The target is a putative bacterial acetyltransferase.

Target sequence: MNTSVPAATLLRRITAADNAAIARVIRQVSAEYGLTADKGYTVADPNLDELYELYSQPGSAYWVVEQEGEVVGGGGVAPLACSEPDICELQKMYFMTSARGQGLAKKLALDYAREQGFKRCYLETTAFLREAIGLYEHLGFEHIDGPLGCTGHVDCEVRMLKTL

Starting binder: NNKEELMEFMQEDLIGSPDFYEFIRRMAAEGVTDRDELRRRFKDFFNRYFGEDYFVIEEFKELDEEDMDAFFDFFMKAYDEYRRQQ

All structures and effects on binding here are computed, not measured.

## Step 1: Position 9

Problem: Binder Phe9, in helix 1, touches target Gly103, Lys106, Lys107, Leu110 and Leu139. Does Phe9→Asp give better predicted affinity than the starting design has?

Solution: No, poorer, and no reliable pose emerges. This largely nonpolar patch probably resists burying a charge.

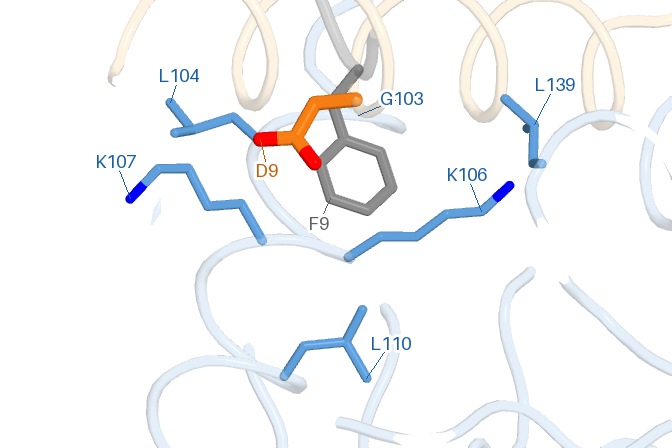
Phe9→Asp near target Lys106, Leu110 and Leu139, with the old side chain gray, the new one orange and target residues blue. Only one of the repeated predictions is pictured each time, with dashes for its possible hydrogen bonds; some don't hold up in repeat predictions, and the text doesn't count them.

## Step 2: Position 12

Problem: Binder Glu12 forms a salt bridge with target Lys106 and touches Leu135. What does Glu12→Leu do to the complex's predicted strength?

Solution: It strengthens it greatly, giving a new incumbent, or best design so far. The pose shifts, and Leu12 nestles against target Ala132, Leu135 and Tyr136. Covering this hydrophobic patch apparently outweighs the salt bridge.

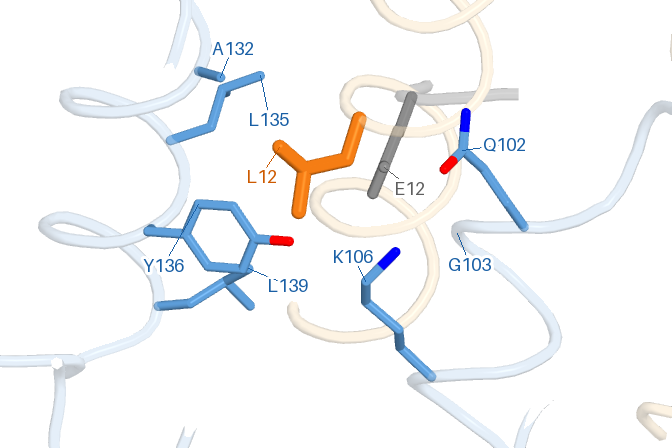
Glu12→Leu near target Lys106, Ala132, Leu135 and Tyr136.

## Step 3: Position 9

Problem: Binder Phe9 still lies between target Gly103, Lys106, Lys107, Leu110 and Leu139. Is Phe9→Leu favourable for predicted binding?

Solution: No, highly unfavourable, and the binder cannot be placed with confidence. This version of the interface may depend on the larger ring.

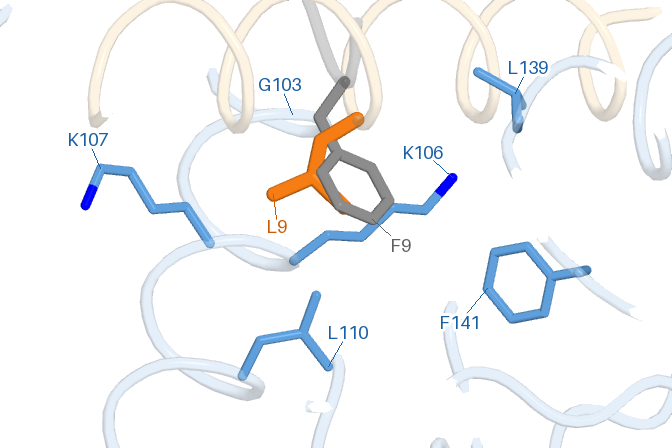
Phe9→Leu near target Lys107, Leu110 and Leu139.

## Step 4: Positions 8, 16 and 53

Problem: Binder Glu8 hydrogen-bonds to target His138 and touches Leu139, Gly16's backbone bonds to target Gln102, and Asp53 has no steady partner. Do Glu8→Leu, Gly16→Glu and Asp53→Leu make the modelled binder stick better?

Solution: Yes, predicted binding improves, and all three carry forward. Leu8 rests on target His138 and Leu139, Glu16 adds a salt bridge to Lys106, and Leu53, in helix 3, reaches Thr9 and Leu104. Any of them could be responsible.

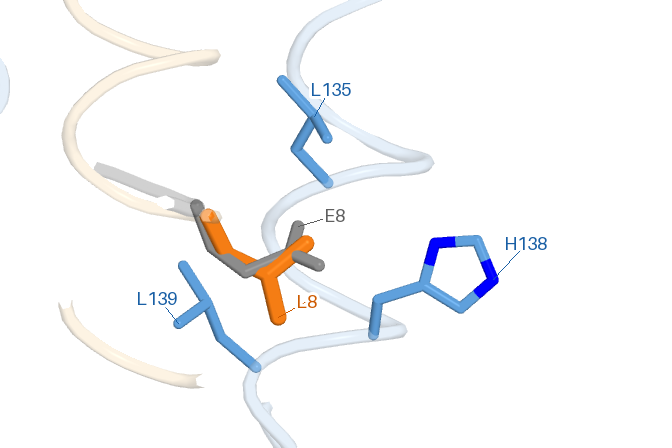
Glu8→Leu near target Leu135, His138 and Leu139.

## Step 5: Positions 13, 16 and 59

Problem: Binder Asp13 hydrogen-bonds to the target backbone from Gly101 to Leu104, while Glu16 and Glu59 pair with target Lys106 and Lys107. Do Asp13→His, Glu16→Thr and Glu59→Tyr beat the incumbent's predicted affinity?

Solution: No, it is far poorer, with no dependable pose. Removing three acids probably costs both salt bridges and Asp13's hold on the start of a target helix, where backbone NH groups welcome negative charge.

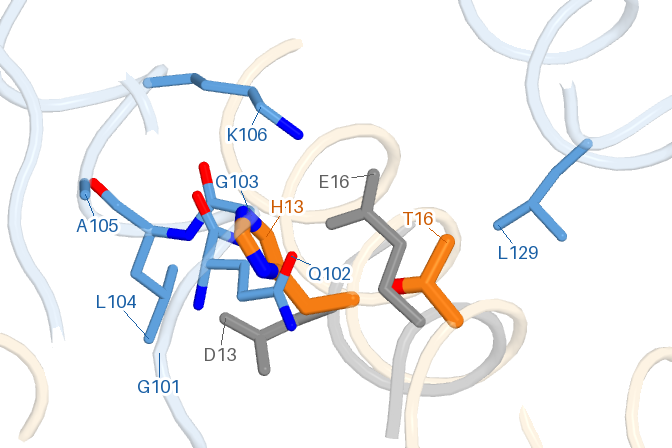
Asp13→His and Glu16→Thr, laid onto the earlier pose, near target Gln102, Gly103 and Lys106.

## Step 6: Positions 9, 13 and 49

Problem: Binder Phe9 occupies its patch, Asp13 grips the target backbone, and Tyr49 meets target Arg100. What do Phe9→His, Asp13→Glu and Tyr49→Phe do to the modelled complex?

Solution: They weaken it greatly. Glu13 and Phe49 keep similar contacts, while His9 bonds to target Gly103's backbone but misses Leu110. A polar ring may suit that patch poorly, though no mutation is isolated.

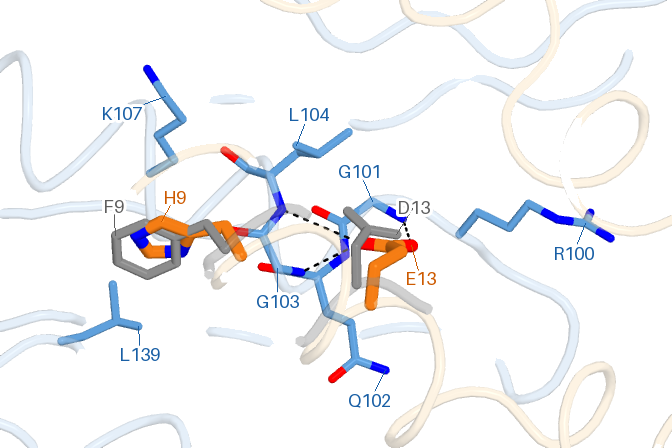
Asp13→Glu and Phe9→His near target Gly101, Gly103 and Leu139.

## Step 7: Position 12

Problem: Binder Leu12 covers target Ala132, Leu135 and Tyr136. Would you call Leu12→Gln favourable for predicted binding?

Solution: No, highly unfavourable. Gln12 hydrogen-bonds to target Lys106 but leaves Ala132 and Tyr136. As with glutamate, a polar bond seems a poor substitute for hydrophobic cover.

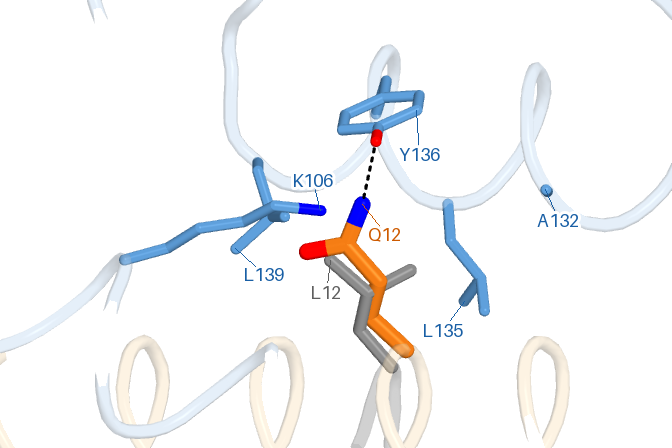
Leu12→Gln near target Lys106, Ala132 and Tyr136.

## Step 8: Position 57

Problem: Binder Ile57, in a loop, touches target Leu104 and Leu108. Does Ile57→Leu make the modelled binder stick better?

Solution: No, predicted binding stays roughly where it was, and Ile57 remains. Leucine touches the same residues, as might be expected of an equally greasy isomer.

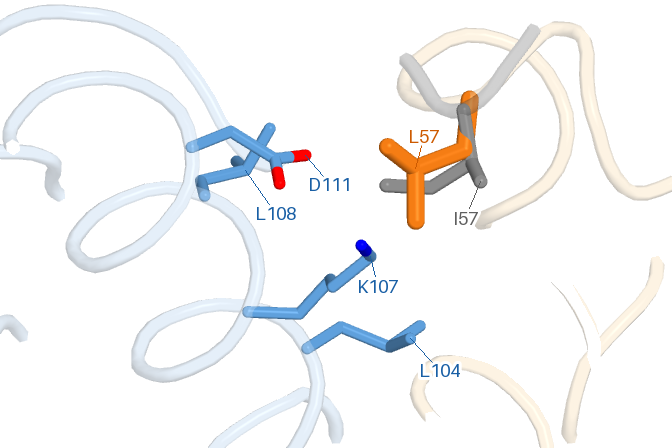
Ile57→Leu near target Leu104 and Leu108.

## Step 9: Positions 12 and 49

Problem: Binder Leu12 sits on target Ala132, Leu135 and Tyr136, and Tyr49 lies against target Arg100, bonding through the backbone. Do Leu12→Tyr and Tyr49→Lys give better predicted affinity than the incumbent has?

Solution: No, far poorer. The pose shifts, Tyr12 moves to target Gly134, Leu135 and His138, and Lys49 only grazes Gly101 and Gln102. Tyrosine may be too bulky, or lysine repelled by Arg100.

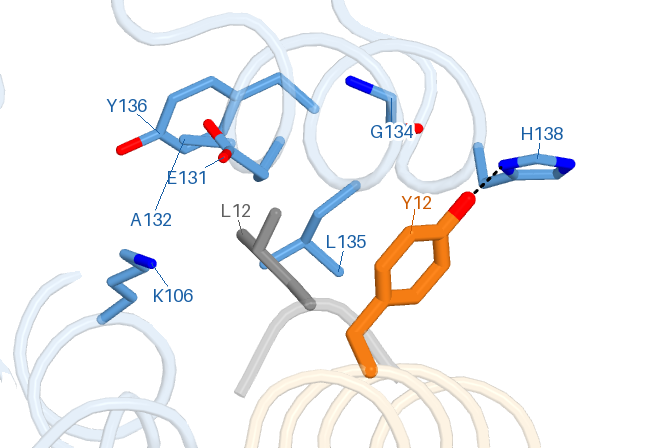
Leu12→Tyr near target Gly134, Leu135 and His138.

## Step 10: Position 9

Problem: Binder Phe9 retains its partners, including target Leu110, but the incumbent now carries Leu8, Glu16 and Leu53. What does Phe9→Leu do to the complex's predicted strength?

Solution: It strengthens it and is kept, in contrast to step 3. Leu9 holds every partner except Leu110. In helix 3, binder Leu53 gains target Leu10 and binder Tyr54 gains Leu104. Step 4's mutations may support a seating that suits the smaller side chain.

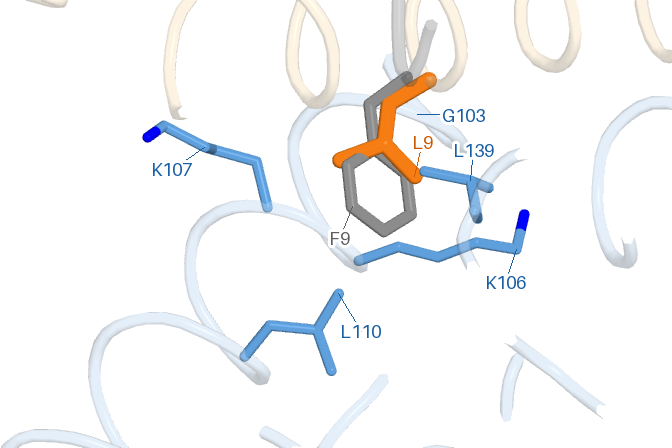
Phe9→Leu near target Gly103, Leu110 and Leu139.

## Step 11: Positions 48 and 57

Problem: Binder Arg48 makes a backbone hydrogen bond with target Arg100, and Ile57 touches target Leu104 and Lys107. Are Arg48→Glu and Ile57→Leu favourable for predicted binding?

Solution: Yes, favourable, and both are kept. Their unchanged contacts explain little. An acid near Arg100 may relieve repulsion, but Leu57, neutral in an earlier background, could also contribute.

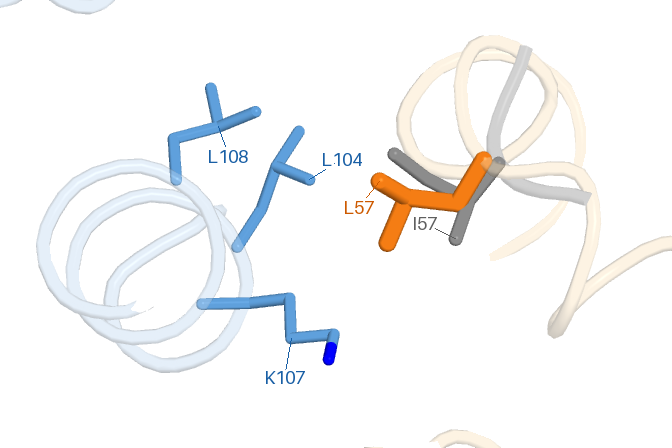
Ile57→Leu near target Leu104 and Lys107.

## Step 12: Position 53

Problem: Binder Leu53 touches target Thr9, Leu10, Arg100 and Leu104. Does Leu53→Asp make the modelled binder stick better?

Solution: No, predicted binding gets worse. Asp53 reaches only target Ala8. This lone reversal suggests that leucine's nonpolar contacts matter.

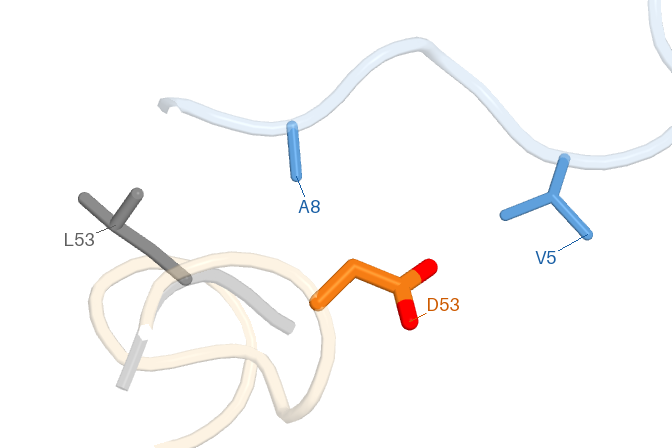
Leu53→Asp near target Val5 and Ala8, with the old binder laid onto the new pose.

## Step 13: Positions 11, 16 and 48

Problem: Binder Gln11 touches target Leu135, Glu16 pairs with Lys106, and Glu48's backbone bonds to Arg100. Do Gln11→Arg, Glu16→Tyr and Glu48→Ser improve on the incumbent's predicted affinity?

Solution: No, it is poorer. Arg11 keeps Leu135, Tyr16 trades the salt bridge for target Gln102, Leu129 and Ala132, and Ser48 merely brushes Arg100. Making the binder more positive beside basic target residues plausibly hurts.

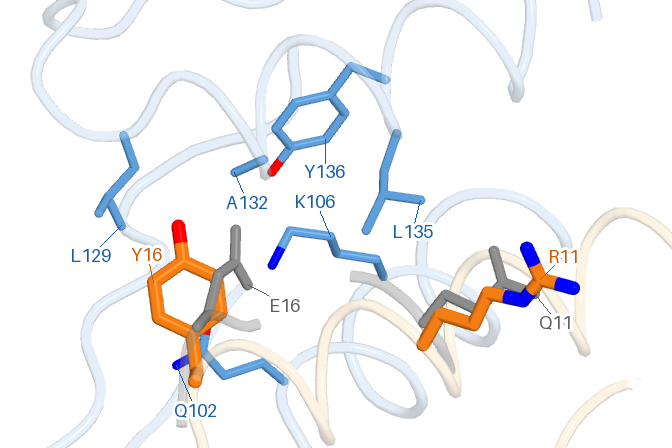
Glu16→Tyr and Gln11→Arg near target Lys106, Leu129 and Leu135.

## Step 14: Positions 54, 56 and 57

Problem: Binder Tyr54, Val56 and Leu57 surround target Leu104, with Tyr54 also bonding to the backbone there. What do Tyr54→Asp, Val56→Trp and Leu57→Gln do to the modelled complex?

Solution: They weaken it. Asp54 moves to target Thr9 and Leu10, while Trp56 and Gln57 find no lasting partners. Dismantling the cluster around Leu104 is the likely cost.

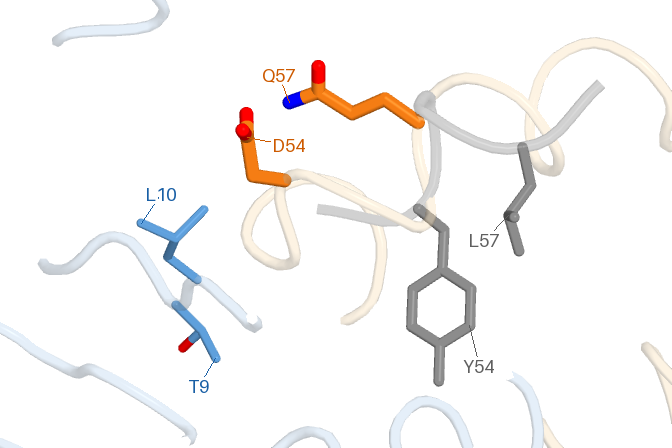
Tyr54→Asp and Leu57→Gln near target Thr9 and Leu10, with the old binder laid onto the new pose.

## Step 15: Position 9

Problem: Binder Leu9 contacts target Gly103, Lys106, Lys107 and Leu139. Is Leu9→Phe favourable for predicted binding?

Solution: No, unfavourable, although Phe9 regains target Leu110. Binder Glu5 loses its salt bridge to Lys107 and Tyr54 loses Gly103, but Asp13 gains backbone bonds, so the contacts offer no clear explanation.

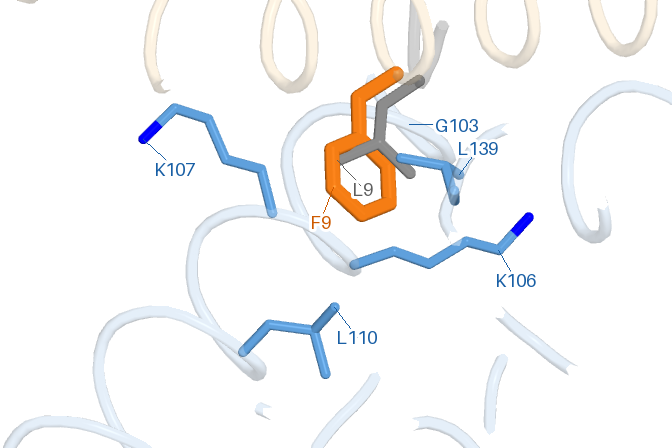
Leu9→Phe near target Lys107, Leu110 and Leu139.

## What the target wants

The overall best is step 11's design, predicted to bind far better than the start, with a confidently modelled interface.

Final binder: NNKEELMLLMQLDLIESPDFYEFIRRMAAEGVTDRDELRRRFKDFFNEYFGELYFVLEEFKELDEEDMDAFFDFFMKAYDEYRRQQ

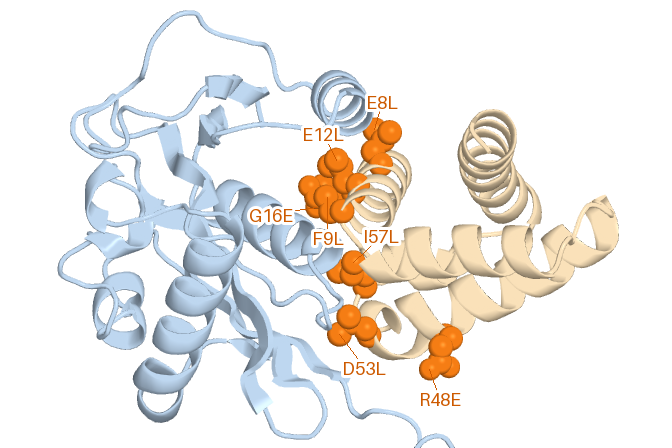
The final complex, with the target pale blue, the binder pale orange and side chains that differ from the start as orange spheres.

The predictions favor leucine at binder position 12, covering target Ala132, Leu135 and Tyr136, and at 53, against Thr9, Leu10 and Leu104. Position 9 needs a hydrophobic side chain whose best size depends on context: phenylalanine early, leucine once step 4's mutations are present.

Other features are supported only in groups: binder Leu8 on target His138 and Leu139, Tyr54, Val56 and Leu57 around Leu104, Asp13 at the Gln102–Gly103 backbone, and acids at 16, 48 and 59 near Lys106, Arg100 and Lys107.

The predictions argue against polar side chains at binder positions 9, 12 and 53, and more tentatively against enlarging Leu12 or removing acids that face the target's basic residues.